User: The target is a DUF4248 domain-containing protein from Parabacteroides: MEQKAFVIRAYGVGELAGLYNPHLSHRGAVMQLRRWINHHGILKEKLAALGYHPGIRCFTPKQVACIVEHLGEP
The starting binder is a nanobody: QVKLEESGGGSVQTGGSLRLTCAASGRTGDLAIMGWFRQAPGKEREFVSGINLFVGRTGYADSVKGRFTISRDNAKNTVDLQMNSLKPEDTAIYYCAAANLARRISSEEDADYWGQGTQVTVSS
Where do they meet?

Advisor: The site spans the target's helical residues Y20, W36, H39, G41, I42 and V68 to L71, plus loop residues H40 and G72 to P74. Numbering is sequential along each chain, not by an antibody scheme. Every structure and effect on binding here is computed, not measured.

User: Does L101S give the target a stronger partner than the starting design?

Advisor: No, an equivalent one is predicted. In CDR3, leucine rests against the target's E69 and H70, while serine only grazes them. That hydrophobic contact apparently contributes little, and the starting sequence remains the working design.

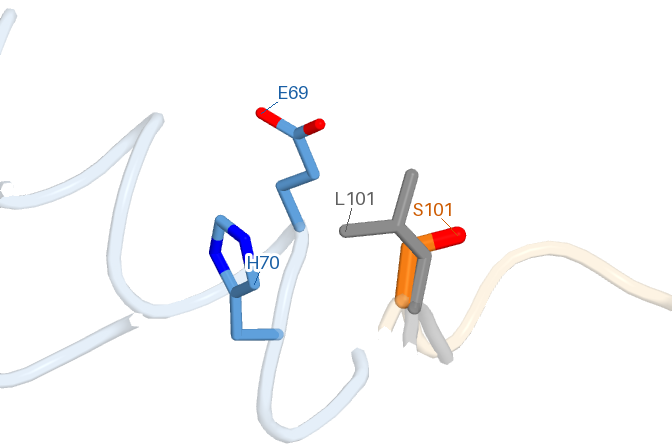
L101S beside the target's E69 and H70, with the old side chain gray, the new one orange and target residues blue. Dashes in these pictures mark polar contacts in a single prediction; the text counts only contacts that most of the models share.

User: Is binding diminished in the V55L mutant?

Advisor: No, it is predicted to be enhanced. This CDR2 valine lies against the target's aromatic Y20 and W36. Leucine keeps both contacts and also reaches G72, probably filling the hydrophobic patch better. V55L enters the working design.

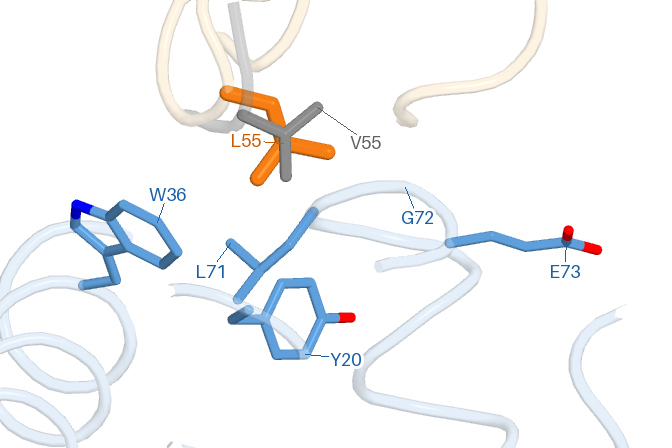
V55L with the target's Y20, W36 and L71 to E73.

User: Does R57G bring about stronger binding?

Advisor: No, predicted binding weakens sharply. The CDR2 arginine hydrogen-bonds to the target's backbone at E73 and P74. Glycine has no side chain to do so, and the mutant cannot be placed reliably, suggesting that R57 is an anchor.

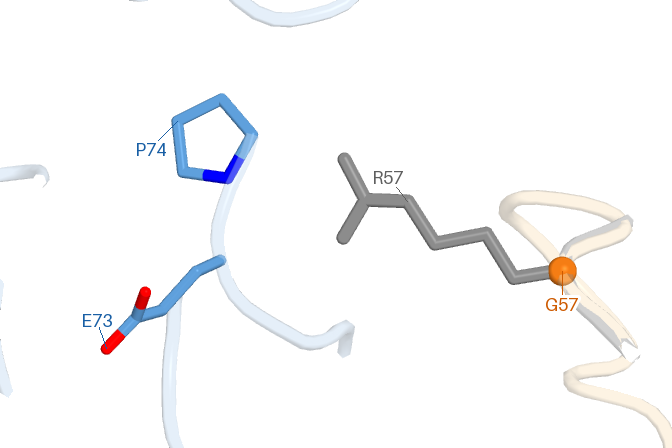
R57G laid onto the earlier design's pose, near the target's E73 and P74.

User: Does the mutant with A32V, L55M and L101S lose affinity?

Advisor: Yes, a large loss is predicted. In CDR1, A32 skims the target's H40 and H70, whereas valine presses on H70 and L71. M55 keeps leucine's partners, and S101 retains only H70. The binder's D30 and A102 also gain contacts, so the contacts don't explain the loss. L101S was neutral earlier, which casts suspicion on the other two without separating them.

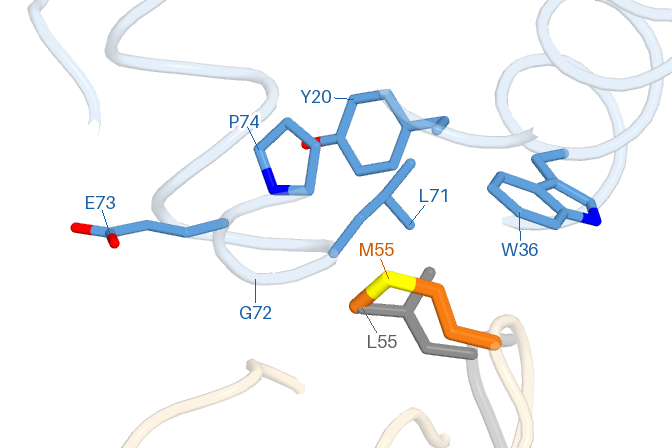
L55M with the target's Y20, W36 and L71 to P74.

User: Weaker or stronger: the binder with A102G?

Advisor: Stronger, by prediction. The CDR3 alanine touches the target's L71 and forms a backbone-to-backbone hydrogen bond with E69. Glycine gives up L71 but bonds to the backbones of both E69 and H70, and the binder's R103 gains a salt bridge to E69. Removing the methyl group may let the loop settle closer. A102G joins the working design.

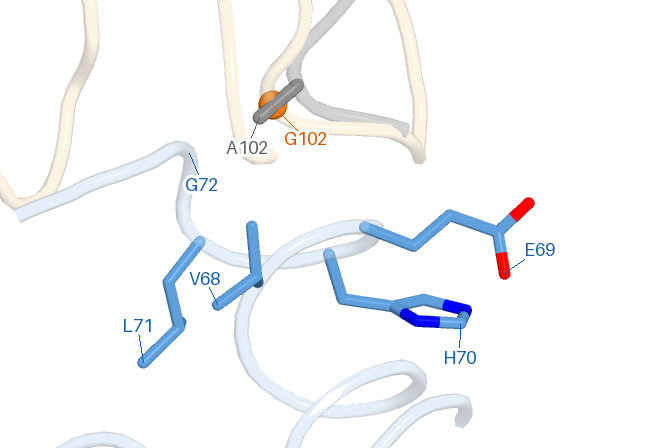
A102G with the target's V68 to G72.

User: Would D30H, N52M and F54S together change binding?

Advisor: Yes, it is expected to be much weaker, with no dependable pose. D30 in CDR1 hydrogen-bonds with the target's H40, G41 and I42. In CDR2, N52 bonds to the L71 backbone, and F54 nestles among W36, H39, H40 and L71. Methionine cannot replace an amide's hydrogen bonding, nor serine an aromatic ring's surface, but no single mutation can be blamed.

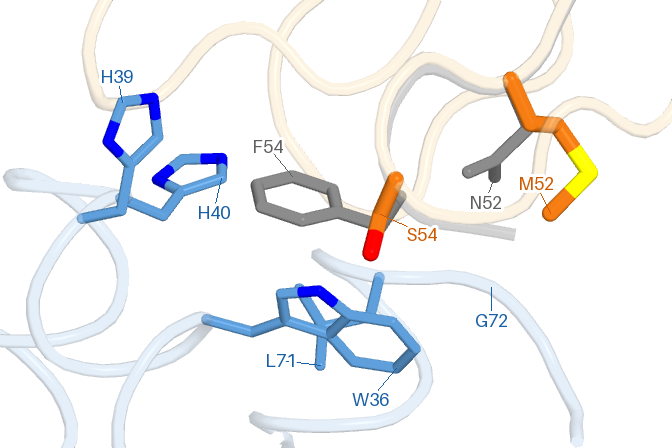
F54S and N52M laid onto the earlier design's pose, with the target's W36, H39, H40, L71 and G72.

User: Do R27K, D30T and L101K make a stronger partner?

Advisor: No, a far weaker one is predicted. Position 27 in CDR1 has no lasting target contact either way. T30 still bonds to the target's H40 and touches I42, but loses aspartate's hydrogen bonds to the G41 and I42 backbone. K101 trades the H70 contact for a salt bridge to E69, and R103 gains one to E73. The lost hydrogen bonds are a plausible cause, though D30T is not isolated.

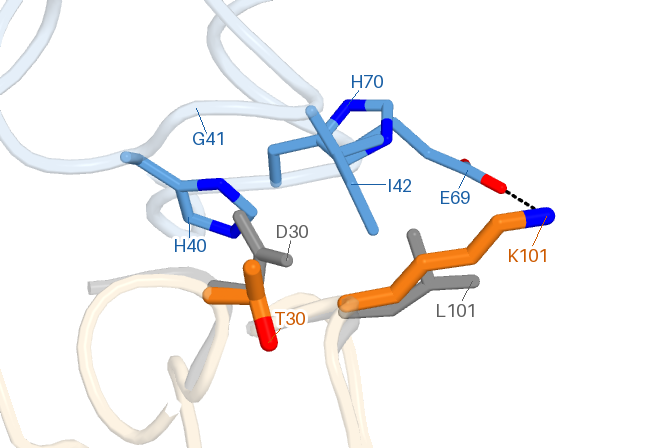
D30T and L101K with the target's H40 to I42, E69 and H70.

User: Is binding diminished with G29D, N52K and L101F?

Advisor: Yes, greatly diminished in the prediction, which finds no convincing pose. In the working design, G29 in CDR1 brushes the target's H39 to G41, N52 bonds to L71, and L101 lies on E69 and H70. All three replacements are larger and two add charge, so the cause is unresolved.

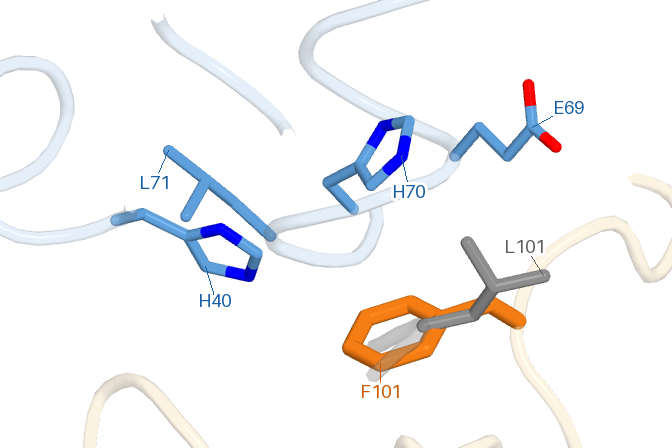
L101F with the target's H40 and E69 to L71.

User: Does G29R strengthen binding?

Advisor: No, predicted binding matches the working design. Arginine leans on the target's H39, which glycine hardly reaches. There seems to be room for a long, flexible side chain, but no benefit, and G29 stays.

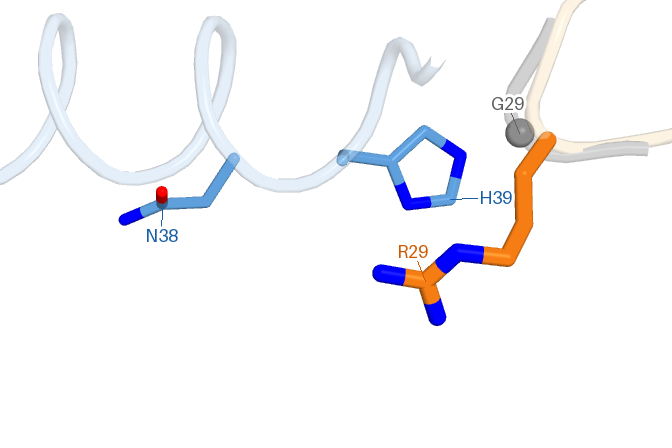
G29R beside the target's N38 and H39.

User: Does the G102Y mutant lose affinity?

Advisor: Yes, predicted affinity falls steeply. Tyrosine keeps both backbone bonds to the target's E69 and H70 and adds contacts with L71 and G72. Since even alanine fares worse than glycine, those additions probably represent crowding where the two backbones meet.

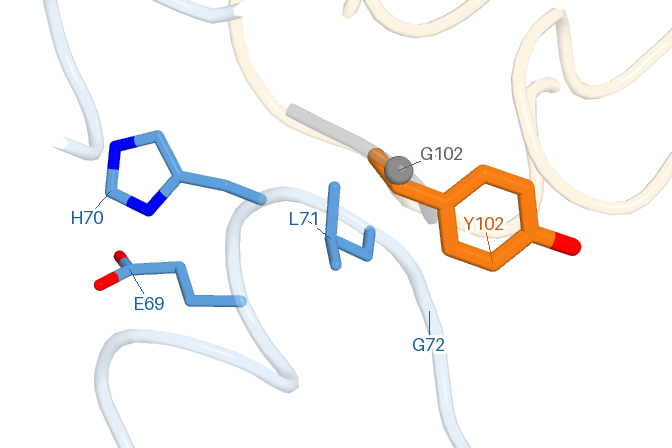
G102Y with the target's E69 to G72.

User: Weaker or stronger: the binder with R57Y?

Advisor: Much weaker, as modelled, and without a trustworthy pose. At this stage R57 bonds to the target's E73 backbone. Tyrosine offers bulk and a hydroxyl yet does not rescue binding, so arginine's reach and positively charged hydrogen-bond donors probably matter.

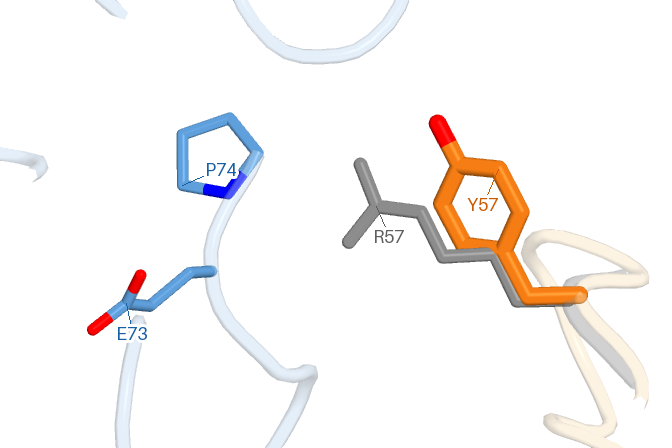
R57Y laid onto the earlier design's pose, near the target's E73 and P74.

User: Would G102M leave the binder binding any differently?

Advisor: Yes, far more weakly in the prediction. Methionine contacts the target's H70, L71 and G72, but only the E69 backbone bond survives. The binder's L55 also loses G72, and R103 loses its salt bridge to E69. Even a flexible side chain appears to disrupt the fit.

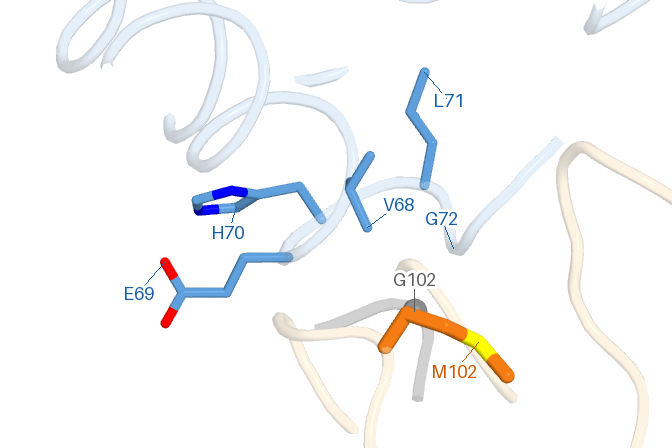
G102M with the target's V68 to G72.

User: Do G29L, L101Y and G102P give the target a stronger partner?

Advisor: No, a much weaker one is expected. L29 makes little contact, and Y101 keeps leucine's partners. P102 sits against the target's E69 to G72 without either backbone bond. The binder's D30 and N100 lose their bonds to H40, and N100 leaves I42. Proline, which lacks a backbone NH, is a likely contributor, though not tested alone.

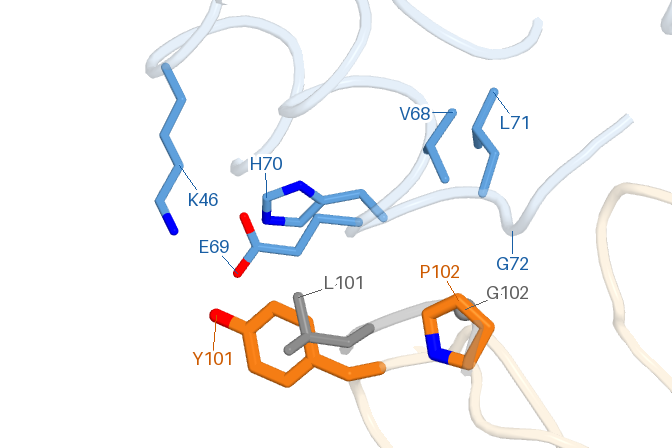
G102P and L101Y with the target's K46 and V68 to G72.

User: Is binding diminished by N52K alone?

Advisor: Yes, severely, and the prediction yields no reliable pose. Asparagine's short amide bonds to the target's L71 backbone, where the longer, charged lysine probably cannot fit. This mutation could by itself account for the earlier loss alongside G29D and L101F.

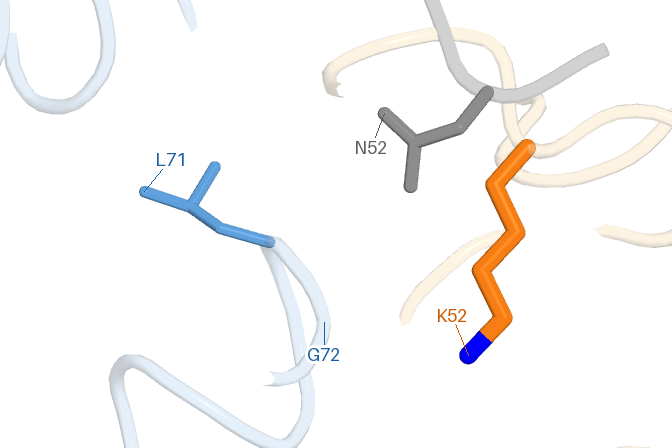
N52K beside the target's L71 and G72.

User: Do G29N, L101S and I105L bring about stronger binding?

Advisor: Yes, stronger binding is predicted. N29 rests on the target's H39, which glycine only brushed. S101 replaces leucine's packing with hydrogen bonds to E69, including its backbone, and the neighboring R103 now also lies against E69. Position 105 in CDR3 makes no consistent target contact before or after. Serine's bonds may help now that G102 is present, but L101S was neutral earlier and the credit cannot be divided. All three enter the working design.

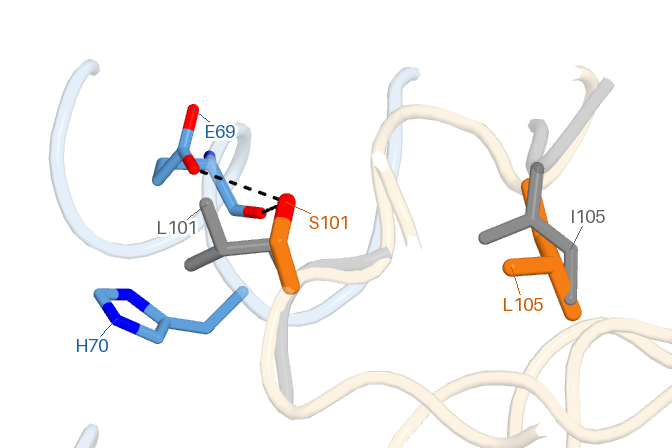
L101S and I105L with the target's E69 and H70.

User: Does the S101K mutant lose affinity?

Advisor: No, predicted affinity is preserved. Lysine exchanges serine's hydrogen bonds for packing and a salt bridge with the target's E69, while R103 gains a backbone bond to it. The trade looks even, so S101 stays. This tolerance also points toward D30T or R27K in the earlier loss with L101K, although the background differs.

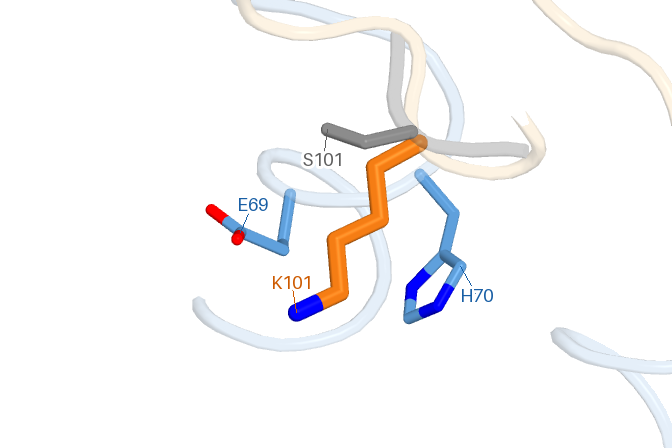
S101K beside the target's E69 and H70.

User: Weaker or stronger: the binder with N100T, G102L and R103Y?

Advisor: Far weaker, by prediction. In CDR3, T100 keeps asparagine's contacts with the target's H40 and I42. L102 loses the H70 backbone bond, Y103 touches E69 but cannot form a salt bridge, and S101's hydrogen bonds give way to simple contact. Bulk at 102 fits the earlier losses, though the other mutations may contribute.

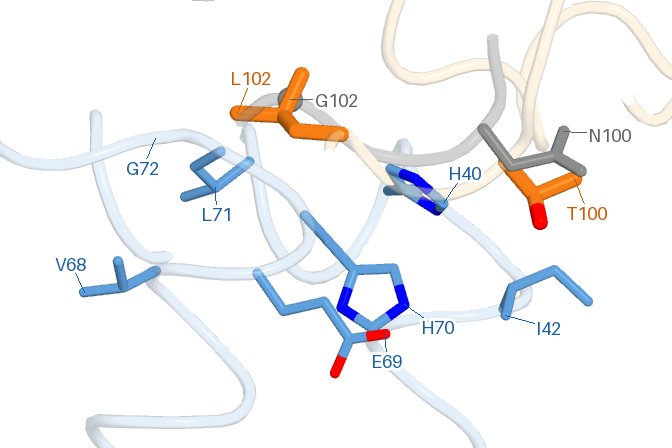
G102L and N100T with the target's H40, I42 and V68 to G72.

User: Would L55I change binding?

Advisor: No, essentially no difference is expected. Isoleucine touches the target's Y20, W36 and G72 just as leucine does, suggesting that size matters more here than branching. L55 stays.

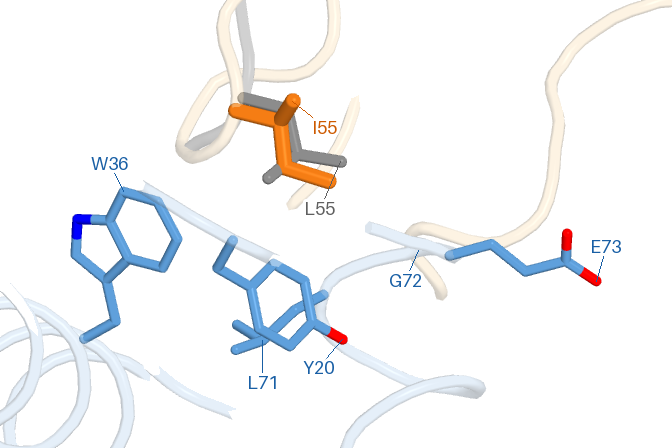
L55I with the target's Y20, W36 and L71 to E73.

User: Does N29Y give the target a stronger partner?

Advisor: No, a weaker one is predicted. Both side chains rest on the target's H39, so the contacts leave the decline unexplained. Arginine was tolerated here earlier, which argues against size alone. N29 is retained.

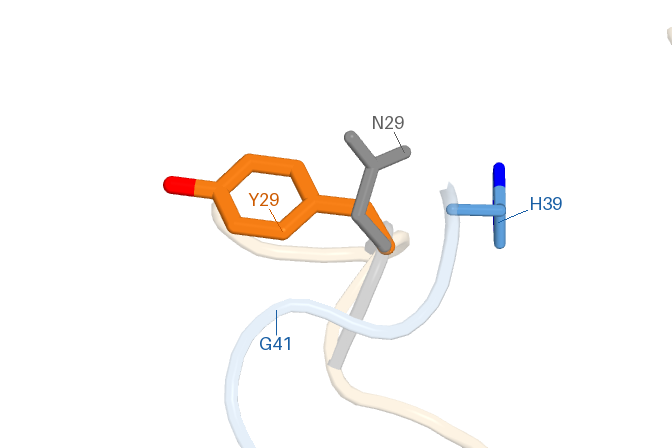
N29Y beside the target's H39 and G41.

User: Which design comes out best, and what does this target want?

Advisor: The best carries G29N, V55L, L101S, A102G and I105L. It has a confidently modelled interface and is predicted to bind far better than the start: QVKLEESGGGSVQTGGSLRLTCAASGRTNDLAIMGWFRQAPGKEREFVSGINLFLGRTGYADSVKGRFTISRDNAKNTVDLQMNSLKPEDTAIYYCAAANSGRRLSSEEDADYWGQGTQVTVSS

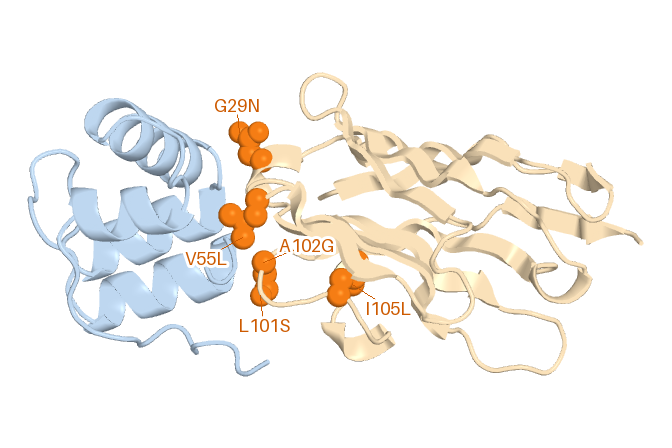
The final complex, with the target pale blue, the binder pale orange and side chains that differ from the start as orange spheres.

The predictions favor a binder that hydrogen-bonds to the target's backbone from E69 to E73. That calls for glycine at binder position 102, asparagine at 52 and arginine at 57. Beside them, the target's Y20 and W36 suit leucine or isoleucine at 55.

They also support keeping F54 against the target's W36 and L71, D30 and N100 at H40 to I42, and R103 paired with E69, although none of these is mutated alone. Position 101 is permissive, accepting leucine, serine or lysine in the backgrounds tried, and asparagine at 29 belongs to the best combination.

The predictions disfavor bulk at 102, lysine at 52, glycine or tyrosine at 57 and, less severely, tyrosine at 29. Extra contacts are no guarantee of improvement, especially where the two backbones need to lie close together.